The target is a ribonuclease III family protein from Streptomyces.

Target sequence: MLDVSVAPETLARALTHRSYAEAHEVPDNEPLMALGDAVLGLVATETLFRNHPDLTKGELPRLRARMVNSITLARIARGVGLGRHVRISADEEAENGRDKPSVLADVLEAVVGAVCADQGRDAAVELVHRLFDPLVELTGAHQDDEPARTKSQRPARPNRSAQRHRRSGA

Starting nanobody, numbered sequentially: QVQLQESGGGLVQPGGSLRLSCAASGDISRIFSLGWYRQSPGKQRELVATIFRTEDGDHVYSVKGRFTISRENAKNAWYLQMNSLKPEDTGVYYCHALLRNLRLSWGQGTQVTVSS

Every structure and binding outcome here comes from computed predictions rather than measurements.

Q: If L98S were the only difference from the starting nanobody, our first incumbent, would binding remain the same?

A: No, it is predicted to fall sharply. L98, in the binder's CDR3 loop, rests against the target's H85, and with serine the variant has no reliable bound pose. A small polar side chain probably cannot supply the nonpolar surface that leucine offers the histidine ring.

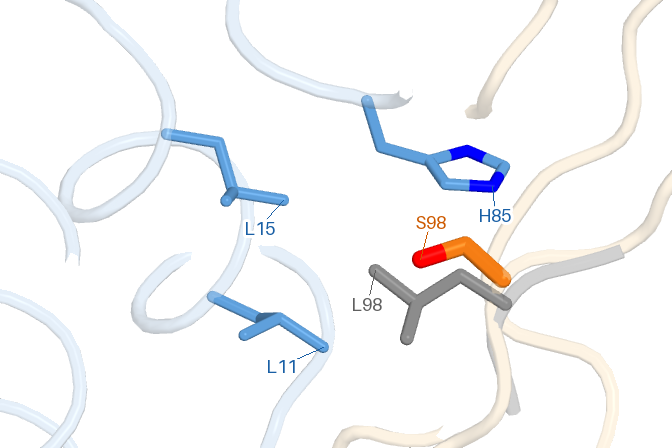
L98S is shown near target L11, L15 and H85, with the old side chain gray, the new one orange and target residues blue. In every panel, a dashed line is a polar contact in that particular model; the discussion ignores those that don't recur across predictions.

Q: Is H96K likely to harm binding?

A: Yes, predicted binding weakens. H96 in CDR3 lies against target R84 and hydrogen-bonds to target H85, while the lysine variant cannot be placed with confidence. Losing the ring may undo that fit, and a positive charge is an awkward neighbour for arginine.

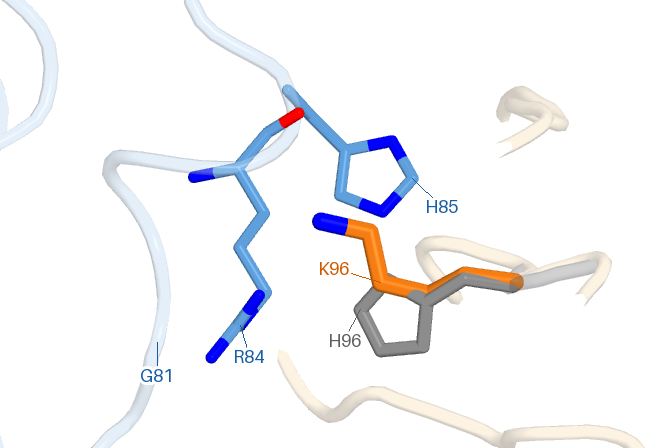
H96K is shown with target G81, R84 and H85.

Q: What verdict would you give L104H?

A: Unfavourable; computed binding drops steeply. L104 in CDR3 makes a hydrophobic contact with target V80. No convincing complex emerges with histidine, whose flat, polar ring may be a poor substitute for a branched aliphatic side chain.

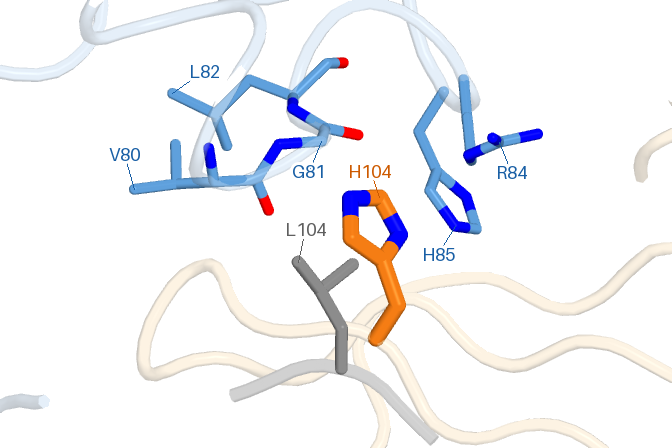
L104H appears beside target V80, G81, L82, R84 and H85.

Q: Is binding lost with H96A?

A: Yes, the predicted loss is large. Alanine has no side-chain group to bond with target H85 and little surface to offer target R84, and the variant's pose is uncertain. Since alanine adds no charge, the result suggests that the histidine's own contacts matter.

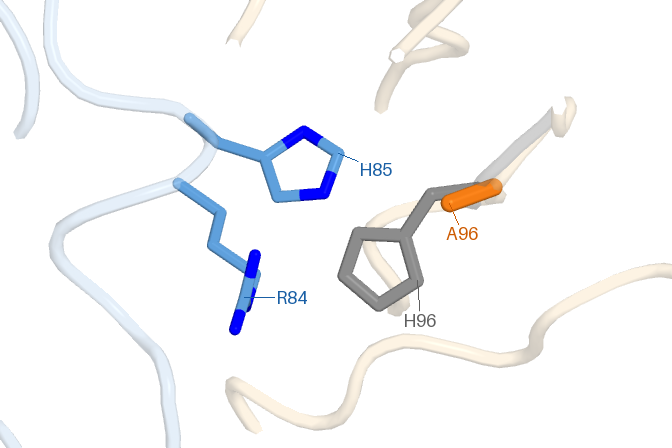
H96A is drawn with target R84 and H85.

Q: Would binding stay the same with L104F alone?

A: No, it is expected to decrease greatly. Phenylalanine keeps the position hydrophobic, yet no dependable pose replaces the one in which leucine meets target V80. With both rings faring badly, shape seems to count here as well as greasiness.

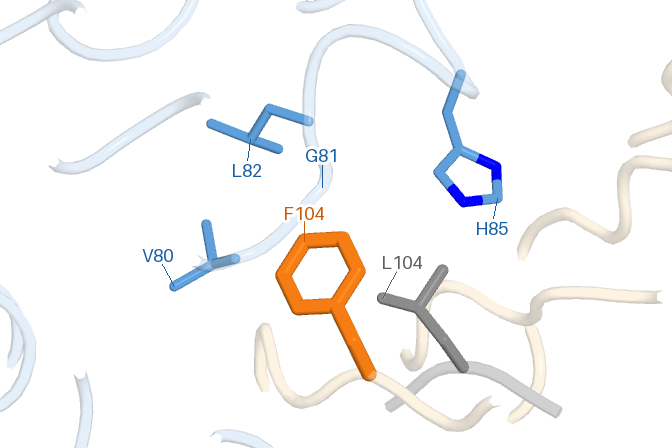
L104F is shown near target V80, G81, L82 and H85.

Q: Is E55H likely to be harmful?

A: No, it is predicted to be highly beneficial, and this variant becomes the incumbent. E55 in CDR2 touches target E9 and makes a backbone hydrogen bond to it, but this brings negative charges close together. Histidine keeps the contact and the backbone bond while adding a side-chain hydrogen bond to E9. Trading repulsion for a bonding partner plausibly explains the gain.

The binder's framework residue Y61 also joins the interface, settling against target Y20 and R87 and hydrogen-bonding to the backbone of target I88. Some of the benefit may come from there.

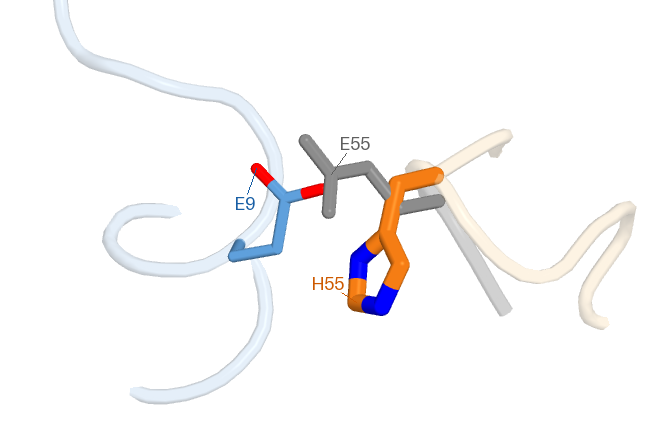
E55H is shown beside target E9.

Q: What is the verdict on adding L34I?

A: Favourable; modelled binding goes up, making E55H+L34I the incumbent. This CDR1 position only grazes target H85 with either side chain, so direct contact does not explain the gain. The pose shifts, however, and binder H96 picks up a hydrogen bond to target R84. Isoleucine branches closer to the backbone and may act indirectly, by adjusting how nearby residues sit.

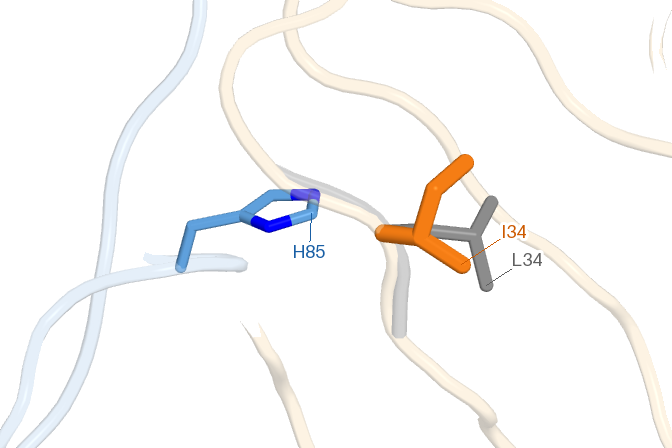
L34I is drawn with target H85.

Q: Does S33K cost any binding?

A: Yes, predicted binding declines severely. S33 in CDR1 nestles against target H85 and hydrogen-bonds to it. The lysine variant yields no trustworthy pose, perhaps because a long, positive side chain fits poorly in a serine-sized space near target R84.

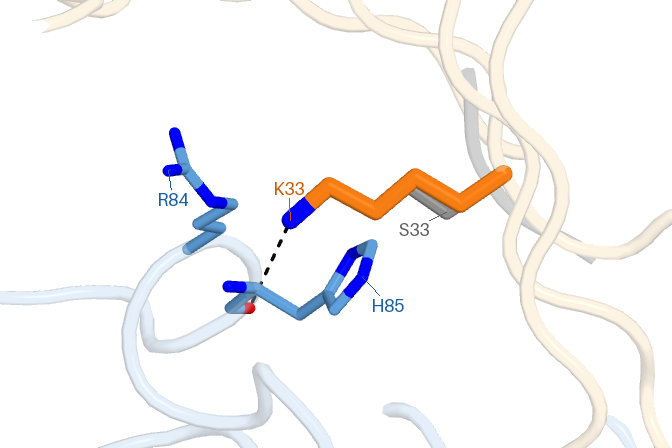
S33K appears with target R84 and H85.

Q: If R100Q were the only change to the incumbent, would binding remain the same?

A: Yes, it is predicted to stay about level, so the incumbent keeps R100. This CDR3 residue touches target S5 and P8, hydrogen-bonds to S5, and bonds to the backbone of target V6 through both its own backbone and its side chain. Glutamine preserves everything but the bond to S5. As the pose shifts, binder N101 also gains packing and a backbone hydrogen bond with target L2. The positive charge appears dispensable, though the new contacts could be masking a cost.

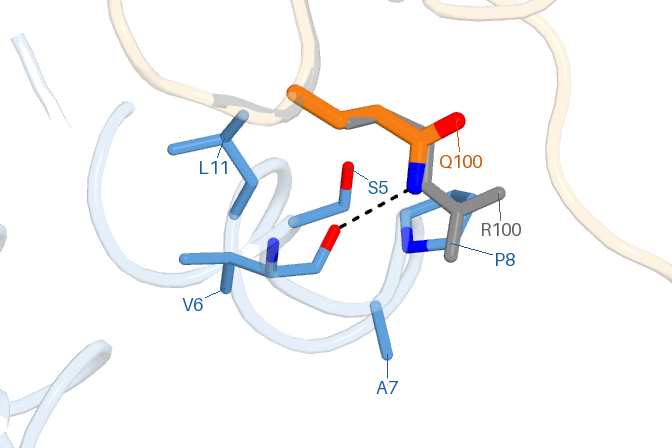
R100Q is shown along target S5, V6, A7, P8 and L11.

Q: Should we expect H96S to hurt binding?

A: Yes, the computed harm is substantial. In the incumbent, H96 hydrogen-bonds to target R84 and H85 and presses against R84. Serine retains the H85 bond in a shifted pose but gives up the interactions with R84. Together with the lysine and alanine variants, this suggests that histidine is valuable because it engages both target residues at once.

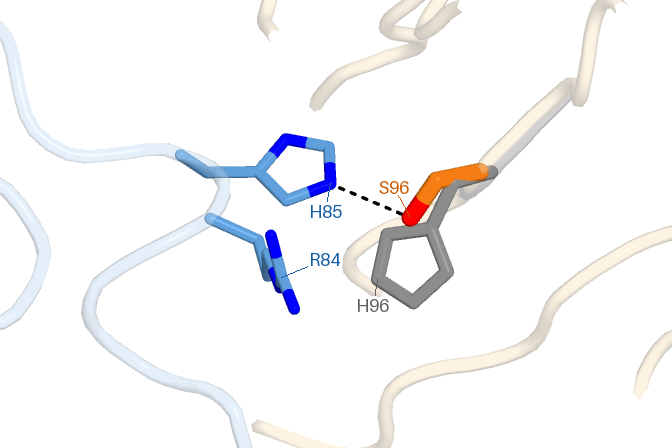
H96S is shown next to target R84 and H85.

Q: How would you judge N101V?

A: Unfavourable; predicted binding goes down a long way. N101 in CDR3 only brushes target M1, L2 and V4. Valine looks better locally, with backbone hydrogen bonds to target M1 and L2 and packing against L2 and S5.

But the nanobody shifts. Although binder V63 now reaches target E93, binder Y61 loses its packing against target R87 and I88 and its hydrogen bond to target R98. A closer grip on the target's N-terminus seems to come at the expense of more valuable framework contacts.

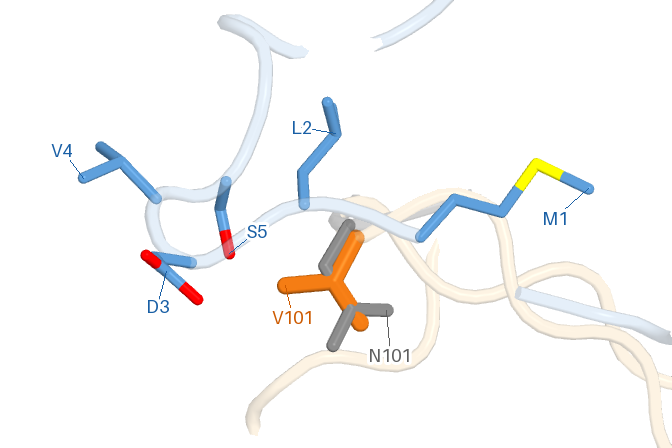
N101V is drawn beside target residues M1 through S5.

Q: Is binding lost with R30Y?

A: No, it is roughly preserved in the prediction, and the incumbent stands. R30 in CDR1 skims target V4, and after a shift in pose the tyrosine skims target S5. Neither engages the target much, which may be why such different side chains do about equally well.

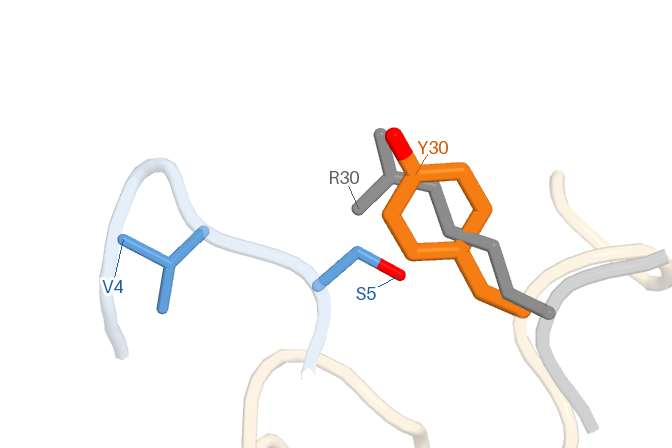
R30Y appears near target V4 and S5.

Q: With F32M as the only replacement, would binding hold steady?

A: No, modelled binding falls markedly. F32 in CDR1 covers a hydrophobic patch formed by P8, L11, A12 and L15 on a target helix. Methionine reaches the rest of the patch but misses P8, and the pose moves. Binder N101 gains packing and a backbone bond with target L2, while binder Y61 loses its packing against target R87 and I88 and its bond to R98. The broad, rigid ring probably both covers the patch and helps orient the nanobody.

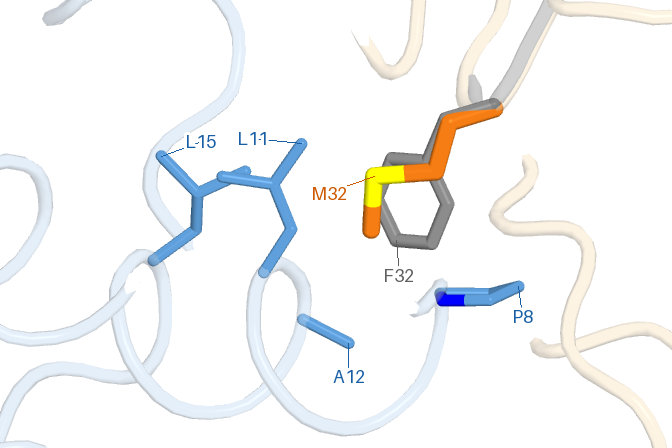
F32M is shown with target P8, L11, A12 and L15.

Q: Is S33R likely to damage binding?

A: Yes, heavily, according to the prediction. Serine's close, hydrogen-bonded fit with target H85 gives way to a variant with no well-defined pose. Like lysine, arginine is both long and positive, so these variants cannot tell us whether bulk or charge is the greater problem.

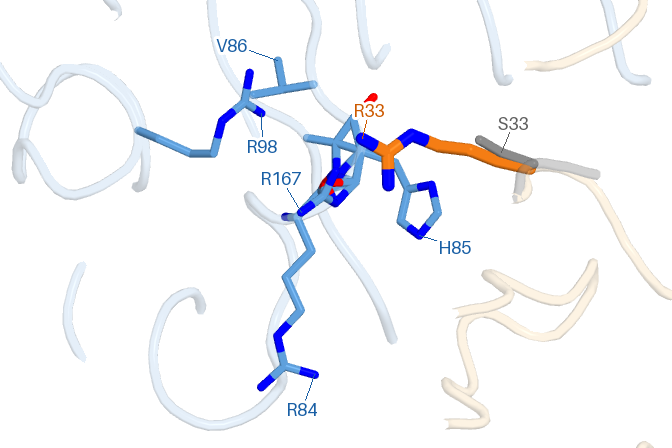
S33R is drawn among target residues including R84, H85, V86 and R98.

Q: What verdict does L98Q earn?

A: Unfavourable; expected binding is much weaker. Glutamine is nearer to leucine in size than serine is, yet replacing the leucine that lies against target H85 again leaves the binding mode unresolved. Both replacements are polar, which points to a need for nonpolar surface here.

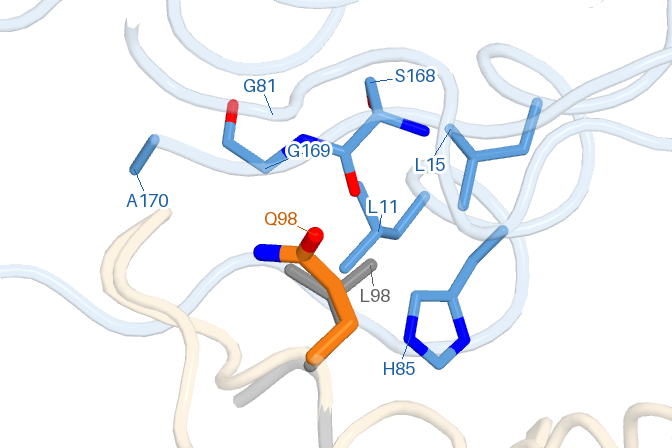
L98Q is shown with target residues including L11, L15, G81 and H85.

The best design overall is E55H+L34I, which has a confidently modelled interface and is predicted to bind far better than the starting nanobody.

Final sequence: QVQLQESGGGLVQPGGSLRLSCAASGDISRIFSIGWYRQSPGKQRELVATIFRTHDGDHVYSVKGRFTISRENAKNAWYLQMNSLKPEDTGVYYCHALLRNLRLSWGQGTQVTVSS

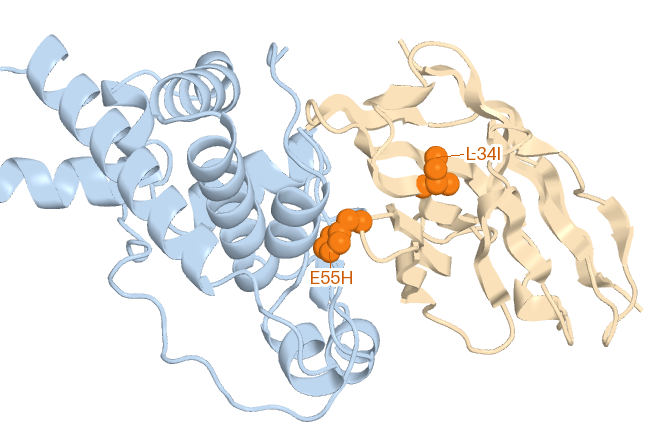
The final complex is shown with the target pale blue, the binder pale orange and the side chains from E55H+L34I as orange spheres.

So what does this target want? Around its R84 and H85, the predictions favour a closely fitted set of binder side chains: a small hydrogen-bonding serine at 33, a histidine at 96 that engages both residues, and a nonpolar leucine at 98. Isoleucine is preferred to leucine at 34, apparently for indirect reasons. Nearby, at target V80 and G81, binder position 104 does better with leucine than with either ring tried.

Along the target helix from P8 to L15, the predictions favour an aromatic F32 over the hydrophobic patch and a hydrogen-bonding H55 opposite the acidic E9. They also appear to reward poses that keep binder Y61 against target R87, I88 and R98, although Y61 itself is never replaced. Binder positions 30 and 100 show some freedom, accepting tyrosine and glutamine respectively.

The predictions argue against a negative charge facing target E9, long positive side chains at binder position 33, polar ones at 98, and giving up the rings at 32 and 96. They also advise checking the whole interface after each replacement, because new contacts at the target's N-terminus can come with costlier losses elsewhere.